# Mutations in a minibinder against the sensory rhodopsin transducer

Target sequence: MNKPIGQTRWAIAEGYIPSWGNGPEPQFTSHETACMLNTSDQDAHVEITIYFSDKEPVGPYRVTVPPRRTLHLRFNDLTDPEPIPRDTDYGSVFESDVPIVVQHTRLDSRQSENALLSTIAYGSND

Starting binder, 84 residues: HSGKIFPEKDKEFIQAIGRQFERFIQEAKEQGQDFLIKIALEEEIRNVAEYVGFDEKEFDREFKKAKNADELIALVRLINEYLN

Structure prediction before any mutation:
């Protein structure tokens, strides 16, 4: 059995969802996306915890990435246990029961010329 | 190609996003990260395709076929032609 790519713990140290934007809606409402890849033959059960600078973390938010699939999760769409507050800095930690890869994409549509950001999340080897 | 009329403000926004796609894909190519950038930008490219009226099933086929940065840039450009 081939070893799946990735790690079981990831962090995105910076997150921010503006409450407004100038892009055509709904596709270009300002948003944050976790881009997850599961190369294994098992479901990846992912728990996400949101951290703040001045209050206790919130979570877990639970998602499942099917075997041999990607999942693009808008942080904007998270509601259980509670919505992620807008206009608020946060970080996120991902814990998966099988190795995955996590990447981060932001569209900040408050202006057009530098709206898109894309980064690789921090994977933990521990 | 689509025949849709786009407000000039929205057309300019989408064109700016397209240039940003190409920049990020080109940077990832230089680092041998074609596979990762394809996954990272998939939903954003799909959002543009949906907005401009690029057929959803055609997008799925063409996106799956795009195996490297150059092919992905070609798809981004094809989608952006729908603005004209």
């Amino acid at each position: 059995m081939n070893k799946p790519i990735g790690q079981t713990r990831w962090a995105i140290a910076e997150g921010y969802i503006p409450s407004w934007g100038n892009g055509p809606e709904p596709q270009f409402t300002s948003h944050e996306t976790a881009c997850m890849l599961n190369t294994s033959d098992q479901d990846a059960h992912v728990e996400i915890t949101i951290y703040f600078s001045d209050k206790e973390p919130v979570g877990p938010y639970r998602v499942t990435v099917p075997p041999r699939r990607t999942l693009h999760l808008r942080f904007n769409d998270l509601t259980d246990p509670e919505p992620i507050p807008r206009d608020t800095d946060y970080g996120s930690v991902f814990e998966s029961d099988v190795p995955i890869v996590v990447q981060h994409t932001r569209l900040d549509s408050r202006q057009s010329e530098n709206a898109l950001l894309s980064t690789i999340a921090y994977g933990s080897n521990d | 190609h689509s025949g849709k009329i786009f407000p000039e403000k929205d057309k300019e926004f989408i064109q700016a996003i397209g240039r940003q796609f190409e920049r990020f894909i080109q940077e990832a190519k230089e680092q041998g990260q074609d596979f990762l950038i394809k996954i990272a930008l998939e939903e954003e490219i799909r959002n543009v395709a949906e907005y401009v009226g690029f057929d959803e099933k055609e997008f799925d086929r063409e996106f799956k076929k795009a195996k490297n940065a150059d092919e992905l840039i070609a798809l981004v450009r094809l989608i952006n032609e729908y603005l004209n």

The site on the sensory rhodopsin transducer is a face of β-strands bordered by loops. Binder helix 1 lies along the target loop around Ser112 and reaches Leu116, while helix 2 crosses the strands bearing target His31, His72, Gln103 and Thr105. Both helices meet target Pro24 and Phe28.

All structures and binding effects here are computed from models rather than measured. Mutations are always in the binder, and each mutant is compared with its parent, the best design up to that point.

## 1. Arg19Asp + Leu36Glu

The predicted effect of Arg19Asp + Leu36Glu is unfavorable for binding. Position 19 in helix 1 loses its salt bridge to target Glu113, which an aspartate would tend to repel. In helix 2, Glu36 still touches target Gln103 but lacks the backbone hydrogen bond that leucine made. Either change could be responsible, and the starting design remains the parent.

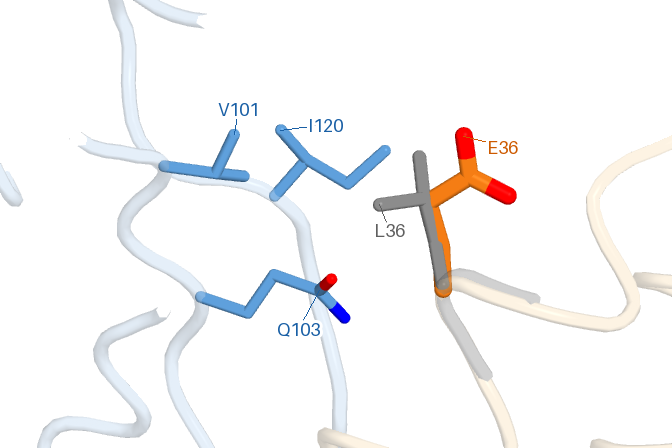
Leu36Glu beside target Val101, Gln103 and Ile120, with the old side chain gray, the new one orange and target residues blue. In every panel, a dashed line is a polar contact in that particular model; the text goes by what most predictions agree on, which may be fewer bonds.

## 2. Asp10Met + Phe35Val + Ala40Asp

The Asp10Met + Phe35Val + Ala40Asp mutant looks like a worse binder than the parent in the model. Met10 keeps the contact with target Pro24, but the shorter Val35 no longer reaches target Leu37. Asp40 trades a backbone hydrogen bond to target Thr105 for a bond to Ser118, and binder Phe13 leaves target Gly23 and Pro24. Lost nonpolar contact and a carboxylate crowded against the strands may both contribute.

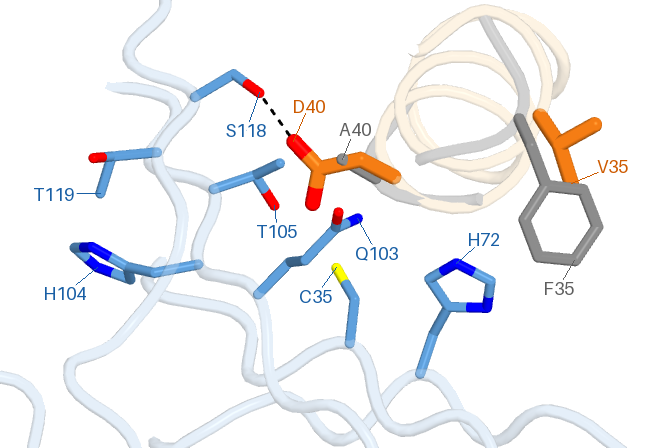
Ala40Asp and Phe35Val with target residues including Cys35, Gln103, Thr105 and Ser118.

## 3. Gln33Arg

With Gln33Arg in place, the binder is predicted to outbind the parent. Gln33 in helix 2 only grazes target Ile120, and arginine makes no persistent contact with the target, so the contacts do not explain the gain. Arg33 is carried forward.

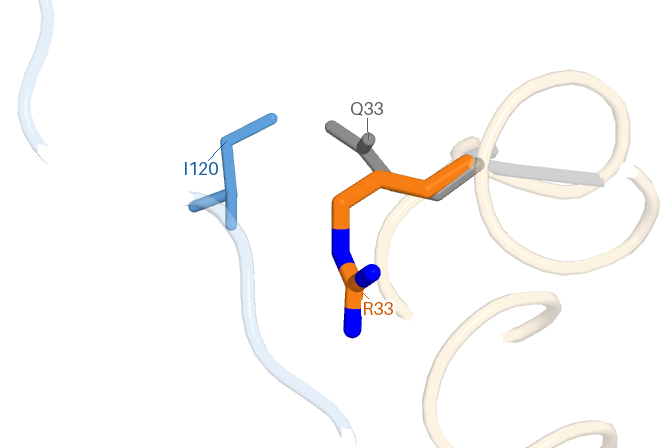
Gln33Arg near target Ile120.

## 4. Glu44Asp + Asn47Tyr + Glu50Phe

The binder with Glu44Asp + Asn47Tyr + Glu50Phe is predicted to underperform the parent by a wide margin. In the parent, Glu44 hydrogen-bonds to target His31, Asn47 rests against target Gln27 and Phe28, and Glu50 is peripheral. The mutant cannot be placed reliably on the target, so its contacts are unknown. Aspartate may be too short for His31, or the added rings may crowd the loop.

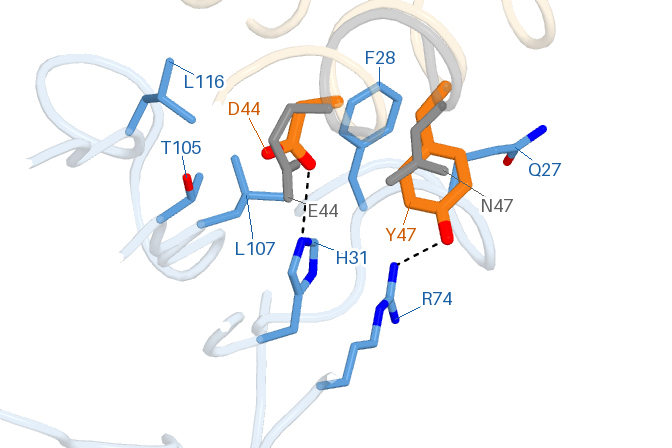
Asn47Tyr and Glu44Asp with target residues including Gln27, Phe28 and His31.

## 5. Ile17Tyr + Ile37Thr

The computed effect of Ile17Tyr + Ile37Thr is strongly unfavorable. Both isoleucines have only marginal target contact. Tyr17 now meets target Phe28, Leu107 and Leu116, Thr37 hydrogen-bonds to target Gln103, and binder Glu43 gains a salt bridge to target Arg74. However, binder Phe35 loses target Leu37, and Leu36 loses target Gln103. The isoleucines may help position the helices, a role that added contacts would not replace.

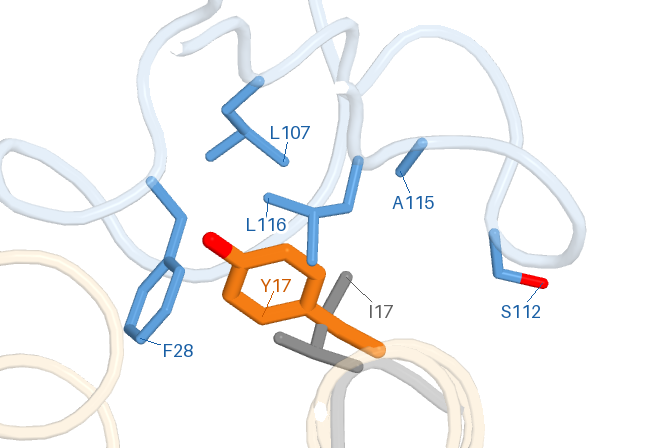
Ile17Tyr among target Phe28, Leu107, Ser112, Ala115 and Leu116.

## 6. Leu36His + Glu43Tyr + Asn47Asp

The Leu36His + Glu43Tyr + Asn47Asp mutant is modelled as a much worse binder than the parent. The original helix 2 residues touch target Gln103, His72 and the Gln27–Phe28 pair, respectively. No dependable binding arrangement emerges for the mutant, leaving the cause unresolved. One possibility is that a negative charge at 47 sits poorly beside the Phe28 ring.

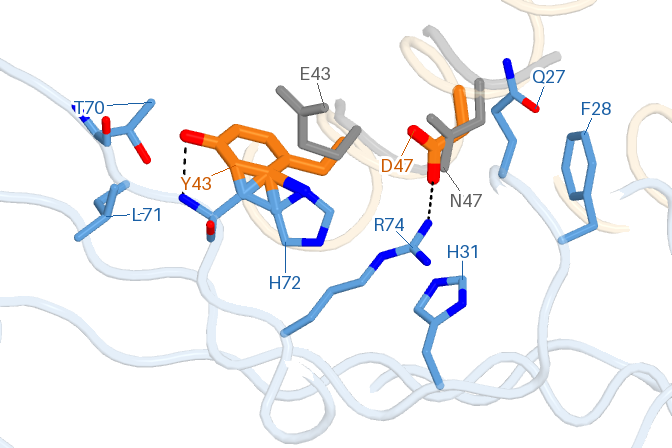
Asn47Asp and Glu43Tyr with target residues including Gln27, Phe28, His72 and Arg74.

## 7. Arg23Pro + Phe35Met

With Arg23Pro + Phe35Met in place, the binder is expected to roughly match the parent. Pro23 gives up a faint contact with target Asn114, and Met35 does not hold target Leu37. Other contacts shift: binder Phe13 exchanges target Pro24 for Asn22, Ile17 gains target Leu107, and Gln20 and Leu36 each lose a hydrogen bond. The Leu37 contact therefore seems dispensable here. Neither mutation is retained.

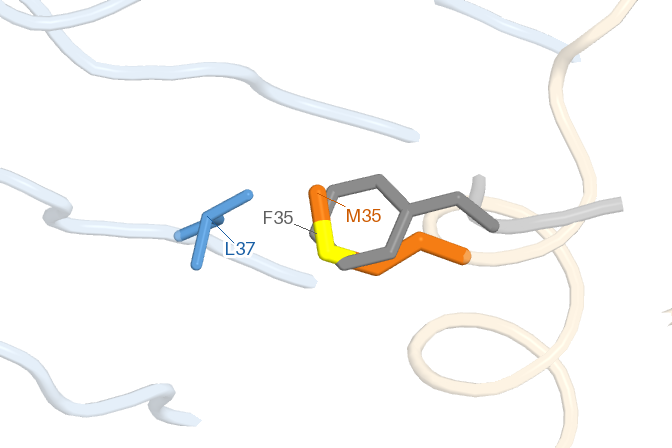
Phe35Met near target Leu37.

## 8. Gln20Asn

The binder with Gln20Asn is predicted to perform about as well as the parent. Gln20 in helix 1 hydrogen-bonds to the backbone of target Ser112, Glu113, Ala115 and Leu116. The shorter asparagine loses the Ala115 bond and a contact with Asn114 but keeps the rest, suggesting that either amide suits this loop. The parent is unchanged.

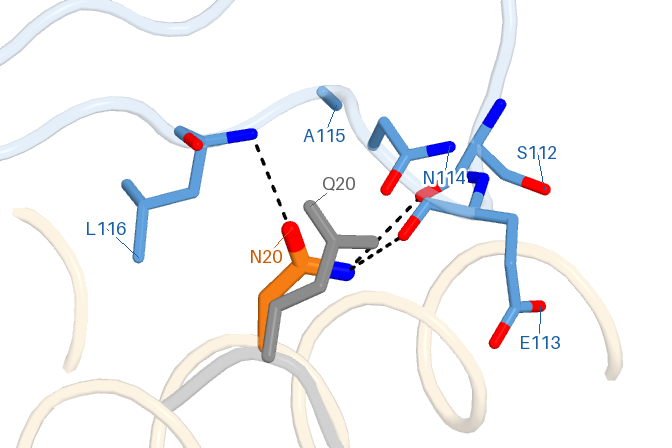
Gln20Asn beside the target segment from Ser112 to Leu116.

## 9. Phe24Ala

The predicted effect of Phe24Ala is neutral for binding. Removing this helix 1 ring eliminates its contacts with target Leu116 and Leu117. The absence of a penalty suggests that phenylalanine offers little net benefit on this nonpolar patch. The mutation is not kept.

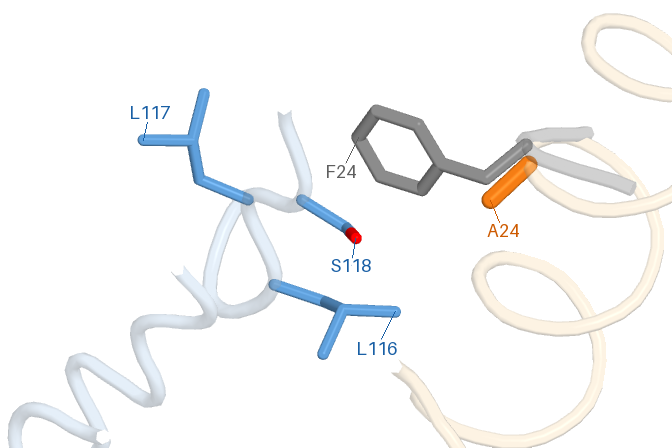
Phe24Ala near target Leu116, Leu117 and Ser118.

## 10. Gln20Asn + Phe24Leu

The Gln20Asn + Phe24Leu mutant looks like a better binder than the parent in the prediction. Asn20 now makes all the backbone hydrogen bonds that glutamine made, and Leu24 preserves contact with target Leu116 and Leu117. Binder Glu44 also reaches target Leu116, while Glu42 slips from target His72.

Since Asn20 alone is neutral, the gain appears to require Leu24, though leucine is not tested alone. Its smaller nonpolar side chain may let the shorter amide settle against the loop. Both mutations enter the parent.

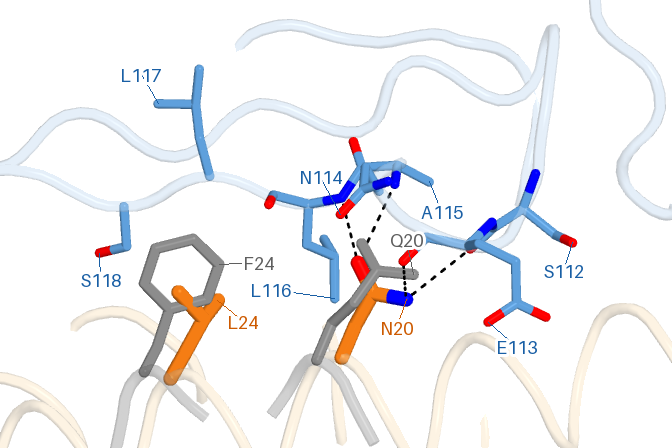
Gln20Asn and Phe24Leu along the target segment from Ser112 to Ser118.

## 11. Ala16Ser

With Ala16Ser in place, the binder appears to match the parent in the model. The new hydroxyl in helix 1 adds hydrogen bonds to the side chain and backbone of target Ser112, which alanine simply touches. Binder Arg19 meanwhile loses its salt bridge to target Glu113, and the two effects may cancel. Ala16 stays.

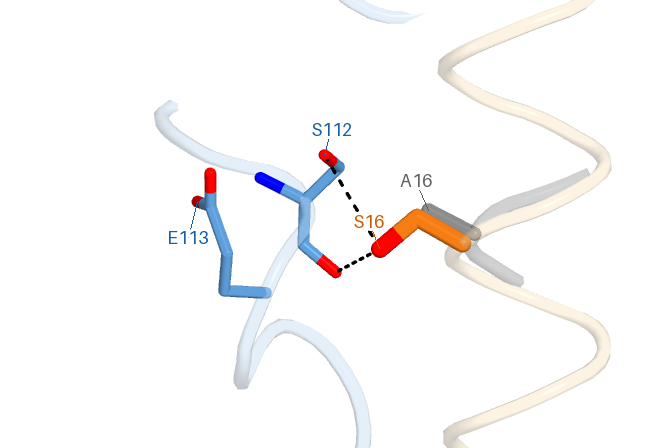
Ala16Ser beside target Ser112 and Glu113.

## 12. Leu41Tyr

The binder with Leu41Tyr is predicted to underperform the parent. Leu41 in helix 2 just brushes target Ser118, whereas tyrosine presses against both Ser118 and Thr105. Binder Ala40 loses its backbone hydrogen bond to Thr105, and Glu44 loses contact with the same target residue. The larger ring probably displaces its neighbors from the strand.

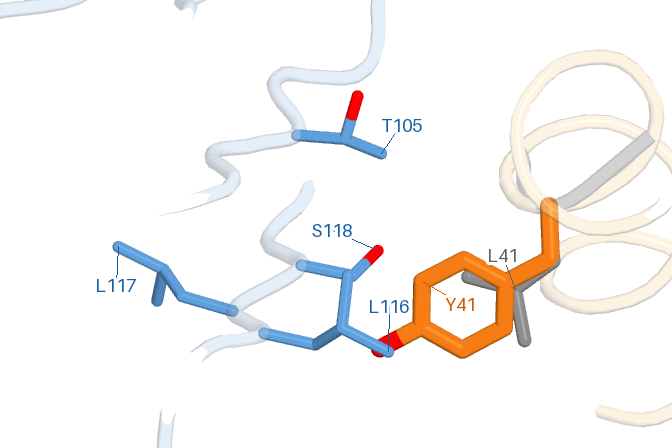
Leu41Tyr with target Thr105, Leu116, Leu117 and Ser118.

## 13. Ile17Met + Leu36Gln + Glu42Asn

The computed effect of Ile17Met + Leu36Gln + Glu42Asn is strongly unfavorable. Met17 extends to target Phe28, Leu107 and Leu116, Gln36 adds a hydrogen bond to target Gln103, and Asn42 remains marginal. Binder Asn20 shifts a hydrogen bond from the target Glu113 backbone to Asn114, and Ile39 leaves target Thr70. These modest changes do not account for so large a decline.

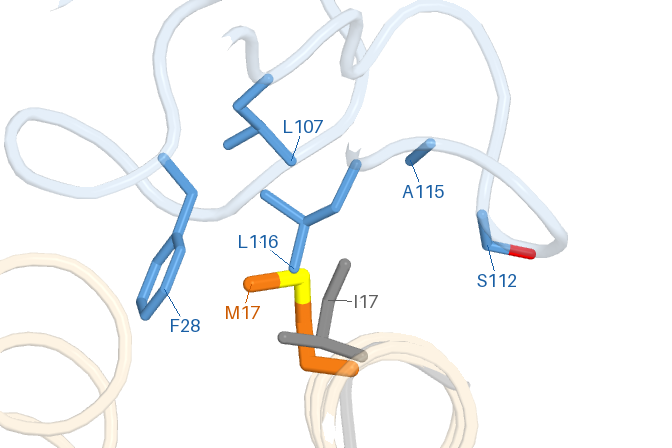
Ile17Met among target Phe28, Leu107, Ser112, Ala115 and Leu116.

## 14. Glu42Val + Glu50Met + Tyr51Gln

The Glu42Val + Glu50Met + Tyr51Gln mutant is modelled as a far worse binder than the parent. Val42 makes firmer contact with target His72, and Met50 loses a slight contact with target Gln27. Gln51 still touches target Pro24 and Phe28, but binder Phe13 loses Pro24 and Asn47 loses Phe28. Tyrosine plausibly covers these target rings better than an amide does, although its role is not isolated.

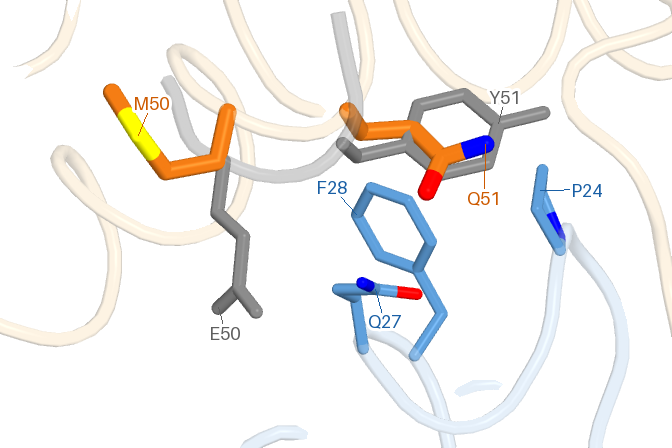
Tyr51Gln and Glu50Met near target Pro24, Gln27 and Phe28.

## 15. Ile17Val + Arg19Tyr + Ala40Arg

With Ile17Val + Arg19Tyr + Ala40Arg in place, the binder is expected to fall far short of the parent. The model finds no trustworthy placement, so explanations are tentative. Valine shortens a side chain with little target contact, and Tyr19 cannot form the salt bridge to target Glu113. Arginine may be too large for the space Ala40 occupies against target Gln103 and Thr105.

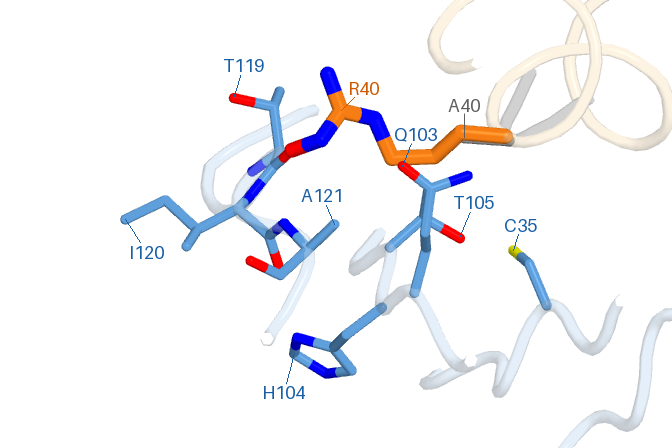
Ala40Arg with target residues including Cys35, Gln103 and Thr105.

## 16. Ala16Gly + Arg19Glu + Glu44Arg

The binder with Ala16Gly + Arg19Glu + Glu44Arg is predicted to underperform the parent severely. Gly16 retains little contact with target Ser112, and Glu19 replaces the salt bridge with a like charge near target Glu113. Arg44 hydrogen-bonds to target His31, Thr33 and Thr105 but leaves Leu116, and binder Ala40 loses its bond to Thr105. Charge repulsion and glycine's weakening of helix 1 may outweigh the new bonds.

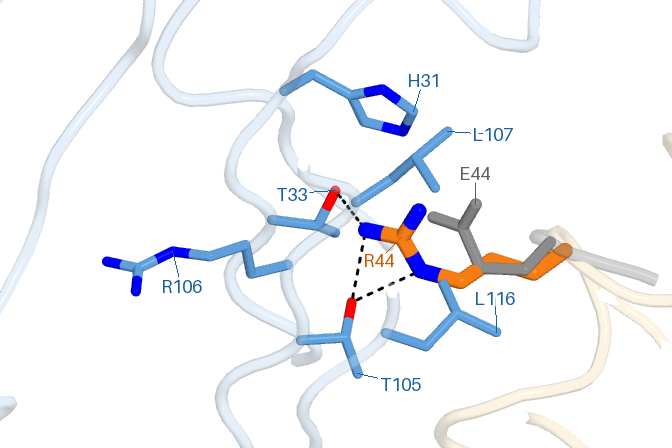
Glu44Arg with target residues including His31, Thr33, Thr105 and Leu116.

## 17. Asp10Tyr + Phe35Trp + Glu43Pro

The predicted effect of Asp10Tyr + Phe35Trp + Glu43Pro is favorable for binding. Tyr10 covers target Gly23 as well as Pro24, Trp35 reaches target Ile5 as well as Leu37, and Pro43 keeps the contact with target His72. Binder Leu36 gains target Val101, and Asn47 hydrogen-bonds to the target Gln27 backbone, while the backbone bonds from Leu36 and Ala40 disappear. Broader aromatic coverage may explain the gain, but no single mutation can be credited. All three are carried forward.

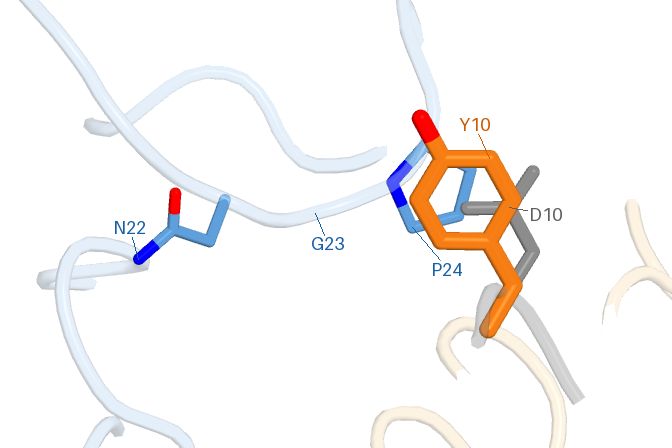
Asp10Tyr beside target Asn22, Gly23 and Pro24.

## Final design

The best design carries Asp10Tyr + Gln20Asn + Phe24Leu + Gln33Arg + Phe35Trp + Glu43Pro. It is predicted to bind far better than the starting design, and its modelled interface is confident.

Final sequence: HSGKIFPEKYKEFIQAIGRNFERLIQEAKEQGRDWLIKIALEPEIRNVAEYVGFDEKEFDREFKKAKNADELIALVRLINEYLN

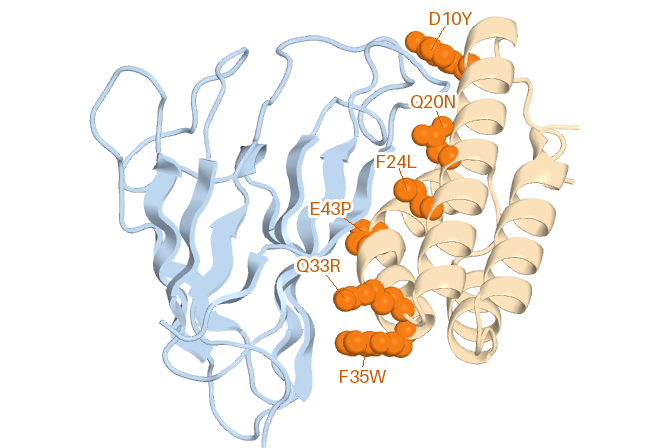
The final complex, with the target pale blue, the binder pale orange and side chains that differ from the start shown as orange spheres.

## What the predictions favor

Around target Pro24 and Phe28, the predictions favor aromatic and aliphatic cover, supplied by binder Tyr10, Phe13, Ile14, Val48 and Tyr51, with Asn47 alongside. The target's Ser112–Leu116 segment suits a small residue at binder position 16 and an amide at 20 that bonds to its backbone. Asn20 fares best with Leu24, which joins Phe21 against target Leu116. Arg19 complements target Glu113, and every mutant replacing it does worse, although always with other mutations present.

Across the strands, the favored binder has Trp35 against target Ile5 and Leu37, Leu36 and a small Ala40 at target Gln103, Ile39 and Pro43 at target His72, and Glu44 bonded to target His31. Arg33 helps without an evident contact.

The clearest change to avoid is tyrosine at binder position 41. Evidence from combined mutations also argues against acids at 19, charged residues at 40, polar residues at 36, and replacing Ile17, Glu44, Asn47 or Tyr51. Added contacts alone are a poor guide, since several mutants gain hydrogen bonds yet lose predicted binding.